Substitutions in a minibinder designed against glycine cleavage system H protein

Target, the Crossiella H protein or possibly one domain of it: MAVKDLYQELADVPDKFDYTADHAWIEFGEDTVKLGLTAPASRCLGTVRYLSLPPRGARLEAGERCGLIASIRLCSDLFAPVSGEVVEVNTEVLDDPSLLLCSNDSDVSWLVKVRLTAWPEHVLTPEEYRECVGSAFPSHAKD

Starting binder, 68 residues: SEAERRARRLFRRLERIARRIQRAGASDPAERERLRREFRELAREFLEEAGDNSSWRFRLRLLRKSVQ

Predicted starting complex, target first:
């Protein structure tokens, strides 16, 4: 794997997040987590036209549908990456989905904040997520 | 910061051990207990590095519960 390709993989999948196979990043705060879409997922979607997110107070169950995202390329349900209670929703992204282009800037592109009481069951490390994405696009060495 | 990077590296090791503990389950109790001892030792080292950082302590609290 070329050094340039390694730098791109590190930039696409920062080490500061935990991940899910459904292409969400997780950033832990002091007692909540921020959730957002990964750079690979955002790139696949292209221009997002519509986003529906669970409201403040909603209970999420991991694996259950919690929203909708529609781009010029596709329309997809959003599935909860974790179980917990939504404590905040990013209304700026709802008003301007183009902010999802800043996918790894968790201060800008976060979707919801969720209060957790348990470790998320199917969490991937950054390396595991890179392998997940790499298996779908075999342009880098398997680890 | 460098301390943040060290804490992150240690935490990633804790995550991997936790997953191994879960995979061992009830089918291999000796391996599970050995891994729990490794987890506890590494968690102690992690806490020395993380100090009073509430985000790291929150994460460890949740992860520790997952392997009890």
């Amino acid at each position: 794997m070329a050094v340039k390709d390694l730098y791109q993989e590190l930039a696409d999948v920062p080490d500061k997040f935990d991940y899910t196979a459904d292409h969400a990043w997780i950033e832990f705060g002091e007692d909540t987590v921020k959730l957002g879409l990964t750079a690979p997922a955002s790139r696949c979607l292209g221009t997002v036209r519509y986003l529906s997110l669970p409201p403040r107070g909603a209970r999420l169950e991991a694996g259950e549908r919690c929203g909708l995202i529609a781009s010029i390329r596709l329309c997809s349900d959003l599935f909860a990456p974790v179980s917990g209670e939504v404590v905040e929703v990013n209304t700026e992204v709802l008003d301007d989905p183009s902010l999802l282009l800043c996918s790894n800037d968790s201060d800008v592109s976060w979707l919801v904040k969720v209060r957790l009481t348990a470790w998320p069951e199917h969490v991937l490390t950054p390396e595991e997520y890179r392998e997940c994405v790499g298996s779908a696009f075999p342009s880098h060495a398997k680890d | 910061s460098e301390a943040e990077r060290r804490a992150r590296r240690l935490f990633r090791r804790l995550e991997r051990i936790a997953r191994r503990i879960q995979r061992a389950g009830a089918s291999d109790p000796a391996e599970r207990e050995r891994l729990r001892r490794e987890f506890r030792e590494l968690a102690r080292e992690f806490l020395e590095e993380a100090g009073d950082n509430s985000s790291w302590r929150f994460r460890l609290r949740l992860l520790r519960k997952s392997v009890q």

The site comprised target strand residues D18, F28, V33 and L116, nearby loops including G29–D31 and A118–T125, and helical P126 and E128. The binder approached it with helices 1 and 3. All structures and binding outcomes here were computed, and none was measured. Each mutant was compared with the parent, the best design up to that point.

R12H/S54R was disfavored by the calculation. Binder R12 had formed a salt bridge with target D18 and hydrogen bonds to the D15 and F17 backbone, while binder S54 lay against target E30. The mutant could not be placed reliably, and neither substitution could be singled out as the cause.

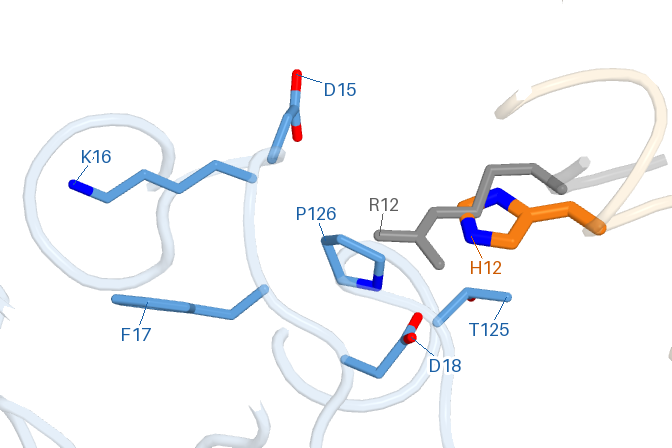
R12H near target D15, F17, D18 and T125, with the old side chain gray, the new one orange and target residues blue. Throughout, dashed lines are the polar contacts of just the one model drawn; the text follows the consensus of the predictions, so the two can differ.

L60F lowered predicted affinity and left the binding mode uncertain. Binder L60, in helix 3, had no persistent contact with the target, so the contacts did not explain the result.

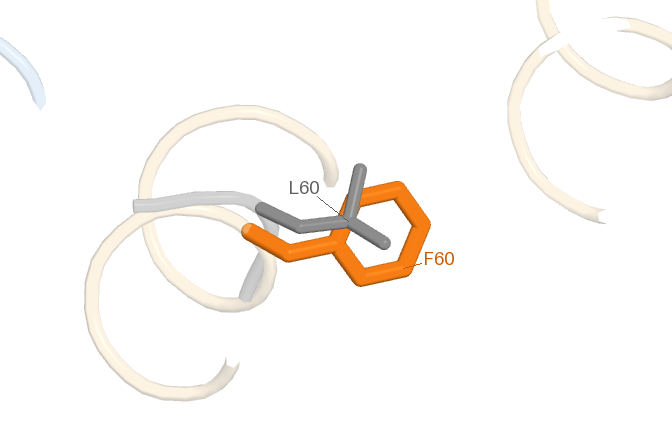
L60F, with no target residue close enough to draw.

Computed binding went down with S55T. Binder S55, in helix 3, had hydrogen-bonded to the backbone of target F28 and G29, whereas the mutant had no dependable placement. Threonine retains the hydroxyl, but its added methyl may fit poorly so near the target main chain.

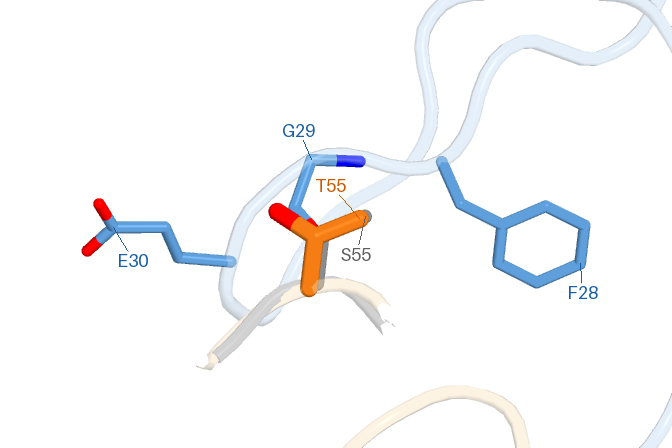
S55T, overlaid on the parent's pose, beside target F28, G29 and E30.

Q22R/S54R/F58M was favored by the calculation and became the parent. Binder R22 reached target E121, which Q22 had not steadily touched, and R54 added salt bridges to target E30 and D31. M58 kept the contact of F58 with target D31 but not those with F28 and E30. Binder S55 lost its bond to target F28, and L62 its contact with T117. Charge pairing with the acidic loop plausibly helped, although the substitutions were not separated.

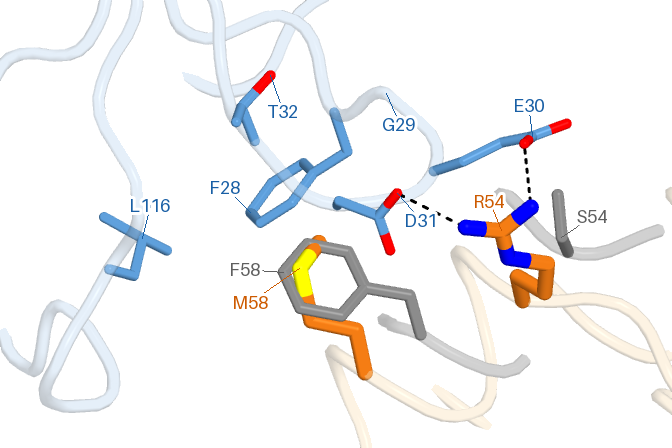
F58M and S54R beside target F28, E30 and D31.

With L62A, predicted affinity was much lower. Binder L62, in helix 3, had rested against target L116, A118 and W119, and the mutant lacked a reliable binding mode. Alanine was probably too short to cover this hydrophobic patch.

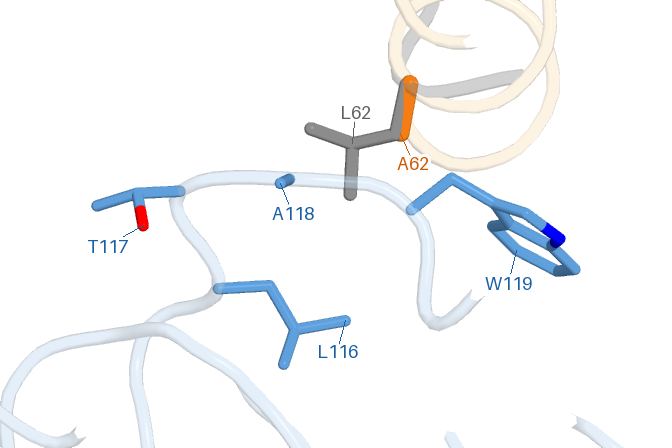
L62A, overlaid on the parent's pose, facing target L116, A118 and W119.

R12H alone raised computed binding and was carried forward. In this parent, binder R12 merely grazed target P126, so it had little left to lose. H12 settled against target T125, and binder E15 gained contact with target V123. The compact ring may have suited this surface better than a long, loosely engaged arginine.

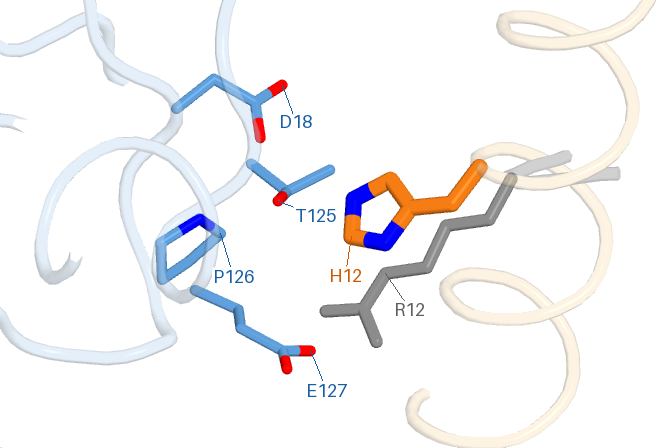
R12H near target D18, T125 and P126.

S55N was strongly disfavored by the calculation. Binder S55 had still hydrogen-bonded to the target G29 backbone, and the mutant could not be positioned with confidence. Asparagine can also form hydrogen bonds, so its size or geometry was the likelier problem.

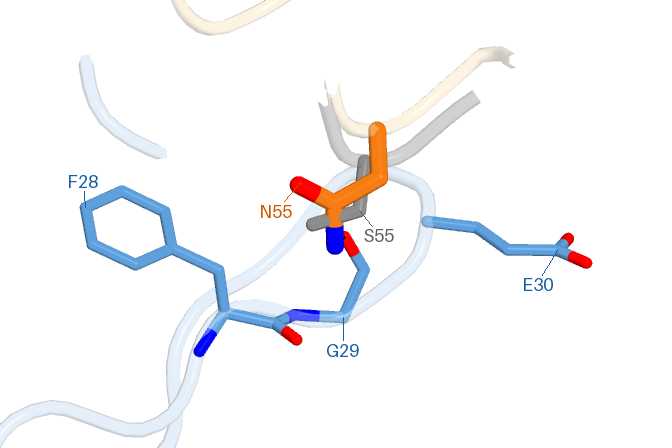
S55N beside target F28, G29 and E30.

R34A left predicted affinity essentially unchanged, and the parent was kept. Neither arginine nor alanine at this position in binder helix 2 engaged the target steadily.

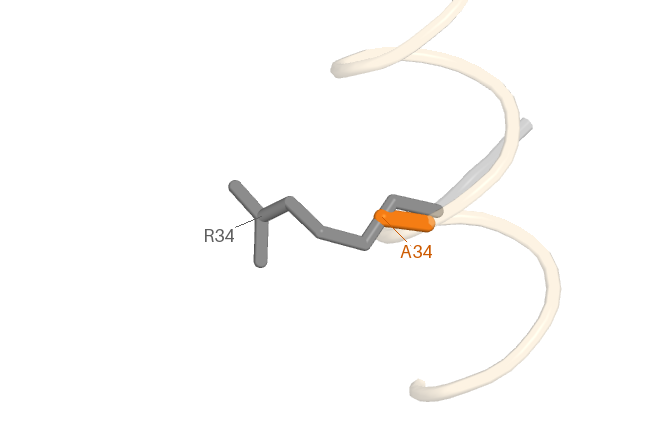
R34A, with no target residue within drawing range.

For L35Y, computed binding stayed about level, and the substitution was not retained. The larger, more polar tyrosine, also in binder helix 2, made no lasting target contact, just as leucine had made none.

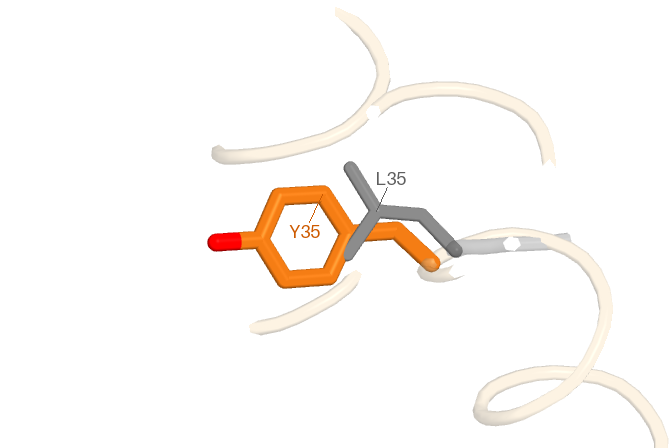
L35Y, with no target residue near enough to show.

Predicted affinity fell sharply with S55Y/L63F/K65T. In binder helix 3, S55 had bonded to the target G29 backbone, L63 had lain against W119, and K65 had only brushed T117. No reliable complex emerged. A bulky tyrosine at 55 fitted the earlier losses there, but the other substitutions may have contributed.

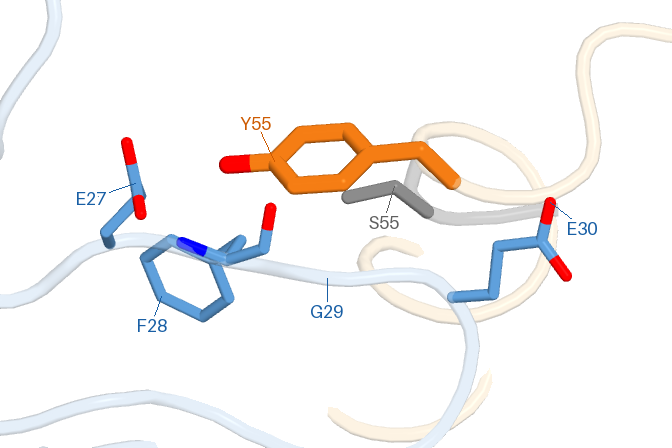
S55Y, overlaid on the parent's pose, near target E27 to E30.

L62E/L63F was heavily disfavored by the calculation. Both binder leucines had touched target W119, with L62 also covering L116 and A118, and the mutant's placement was uncertain. Burying a carboxylate in this patch would probably be costly, though the effect of L63F alone remained unknown.

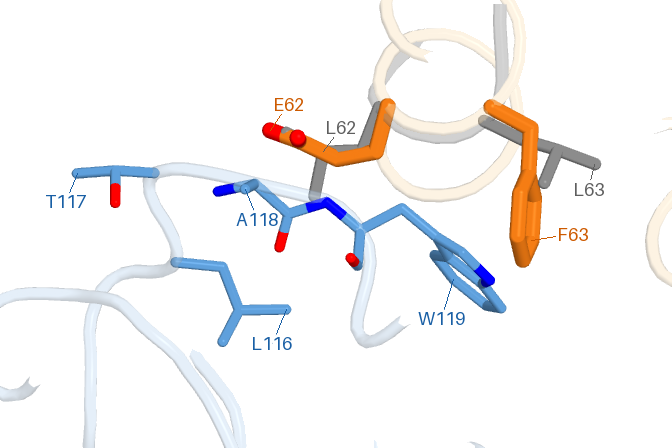
L62E and L63F, overlaid on the parent's pose, facing target L116, A118 and W119.

E45P/W56F/L60F made no appreciable difference to computed binding and was not kept. None of these binder positions held a steady target contact before or after. Elsewhere, binder H12 gained a hydrogen bond to target D18, while R22 lost a salt bridge to E121. The earlier penalty of L60F was not evident in this combination, and proline was tolerated despite its tendency to disrupt helices.

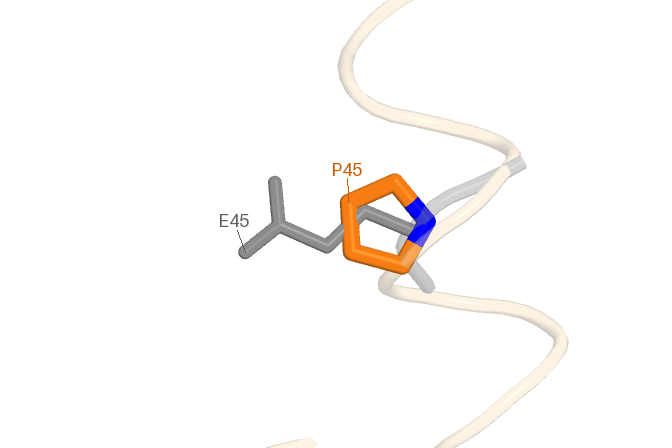
E45P, with no target residue close enough to draw.

Predicted affinity was higher for E15M/R23A, which became the parent. In helix 1, binder E15 had touched target W119 and V123, and M15 retained the W119 contact. Position 23 had no steady contact in either form. Binder H12 gained a hydrogen bond to target D18, and R22 one to the E121 backbone. Methionine plausibly suited the tryptophan, and removed a negative charge that had started near target D18, but its contribution was not isolated.

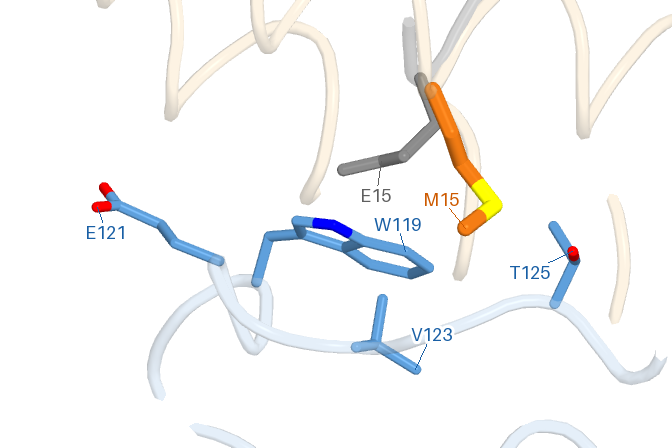
E15M near target W119, V123 and T125.

Computed binding dropped steeply with F11T/M15R/S55G. Binder F11 and M15 had both leaned on target W119, S55 had bonded to the G29 backbone, and the mutant had no well-defined placement. Loss of nonpolar cover for the tryptophan, loss of the serine hydroxyl, or the flexibility of glycine in a helix could each have mattered.

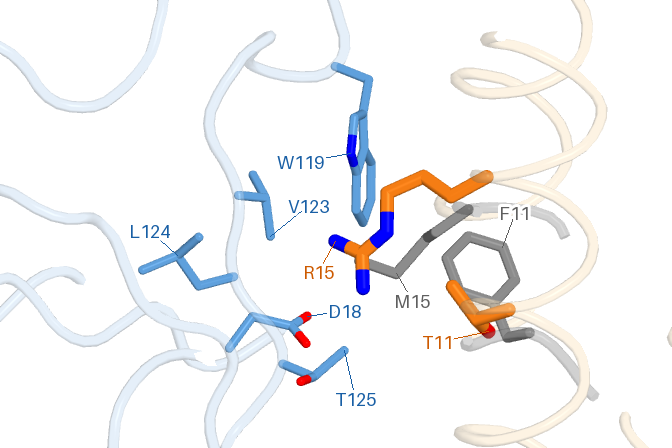
M15R and F11T near target D18, W119 and V123.

R59K was favored by the calculation and was adopted. Like R59, binder K59 lay against target F28 and W119, but it also formed a salt bridge with D18. The slimmer lysine may have placed its charge better while its hydrocarbon stem stayed against the rings. Binder R8 gained a hydrogen bond to the target D15 backbone, and M15 reached T125. The H12–D18 and R22–E121 hydrogen bonds and the R54–D31 salt bridge (binder residue first) were lost.

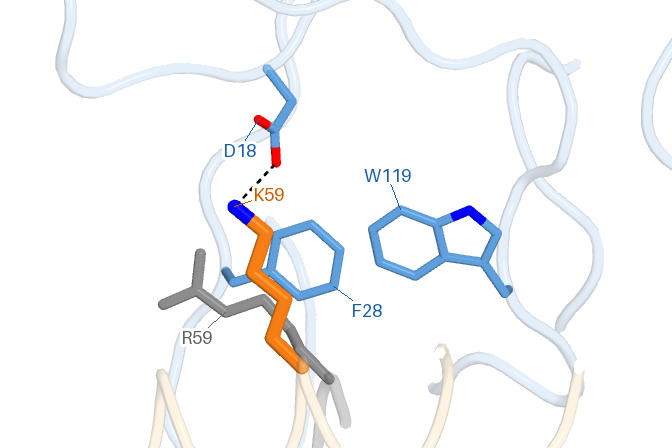
R59K among target D18, F28 and W119.

The reversion R22Q was about neutral in the calculation, so the parent stood. Glutamine gave up the contact of binder R22 with target E121. Binder K65 gained a hydrogen bond to the target T117 backbone, while S66 lost touch with W119. The E121 contact therefore appeared dispensable.

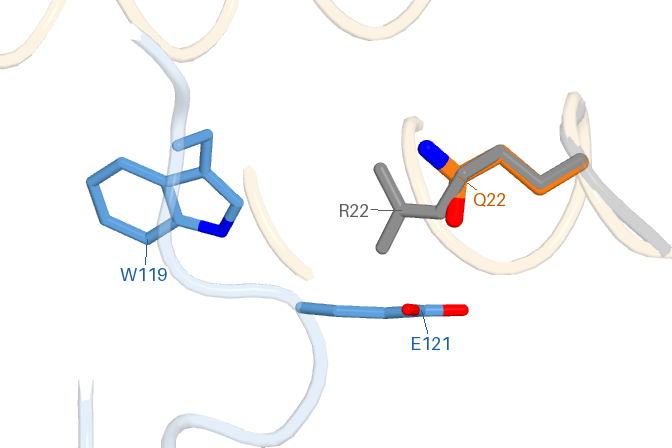
R22Q near target W119 and E121.

R19Q gave a much lower predicted affinity. Binder R19, in helix 1, had formed a hydrogen bond to the target V123 backbone and a salt bridge with E128, whereas Q19 held no steady contact. Glutamine presumably lacked both the reach and the charge to engage them.

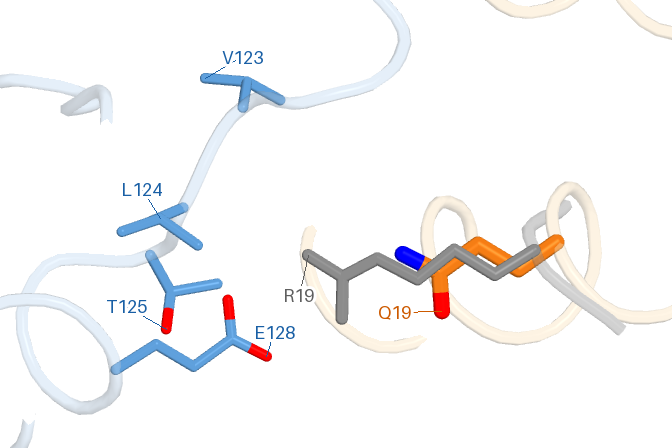
R19Q near target V123, T125 and E128.

The best design carried R12H/E15M/Q22R/R23A/S54R/F58M/R59K. Its computed binding was far better than that of the starting binder, and its interface was predicted with confidence.

Final binder: SEAERRARRLFHRLMRIARRIRAAGASDPAERERLRREFRELAREFLEEAGDNRSWRMKLRLLRKSVQ

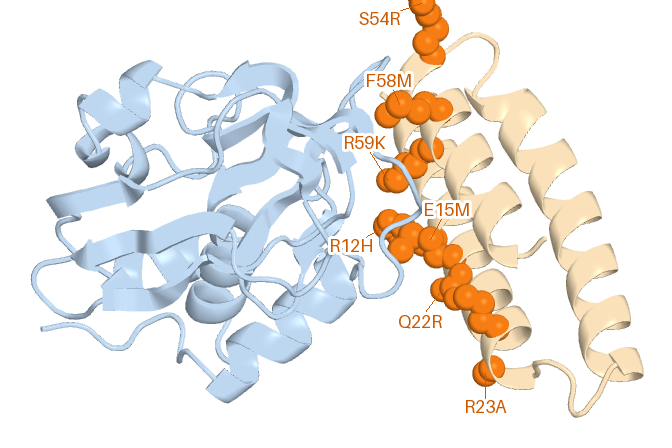
The final complex, with the target pale blue, the binder pale orange and side chains that differ from the start as orange spheres.

Overall, the predictions favored nonpolar cover for target W119, supplied by binder F11, M15, L62 and L63. The clearest evidence was for leucine at 62, which also spanned target L116 and A118. Around this patch they favored positive charges matched to target acids: arginine at 19 for E128 and the V123 backbone, lysine at 59 for D18, and, less certainly, arginine at 54 for E30. Serine was preferred at 55, against target G29, and histidine at 12 once arginine there had lost its polar contacts. Methionine at 58 lay against target F28, E30 and D31, but was never tested alone. The predictions argued against replacing S55, shortening L62 or putting a charge there, and exchanging R19 for glutamine, while the changes tried in helix 2 mattered little.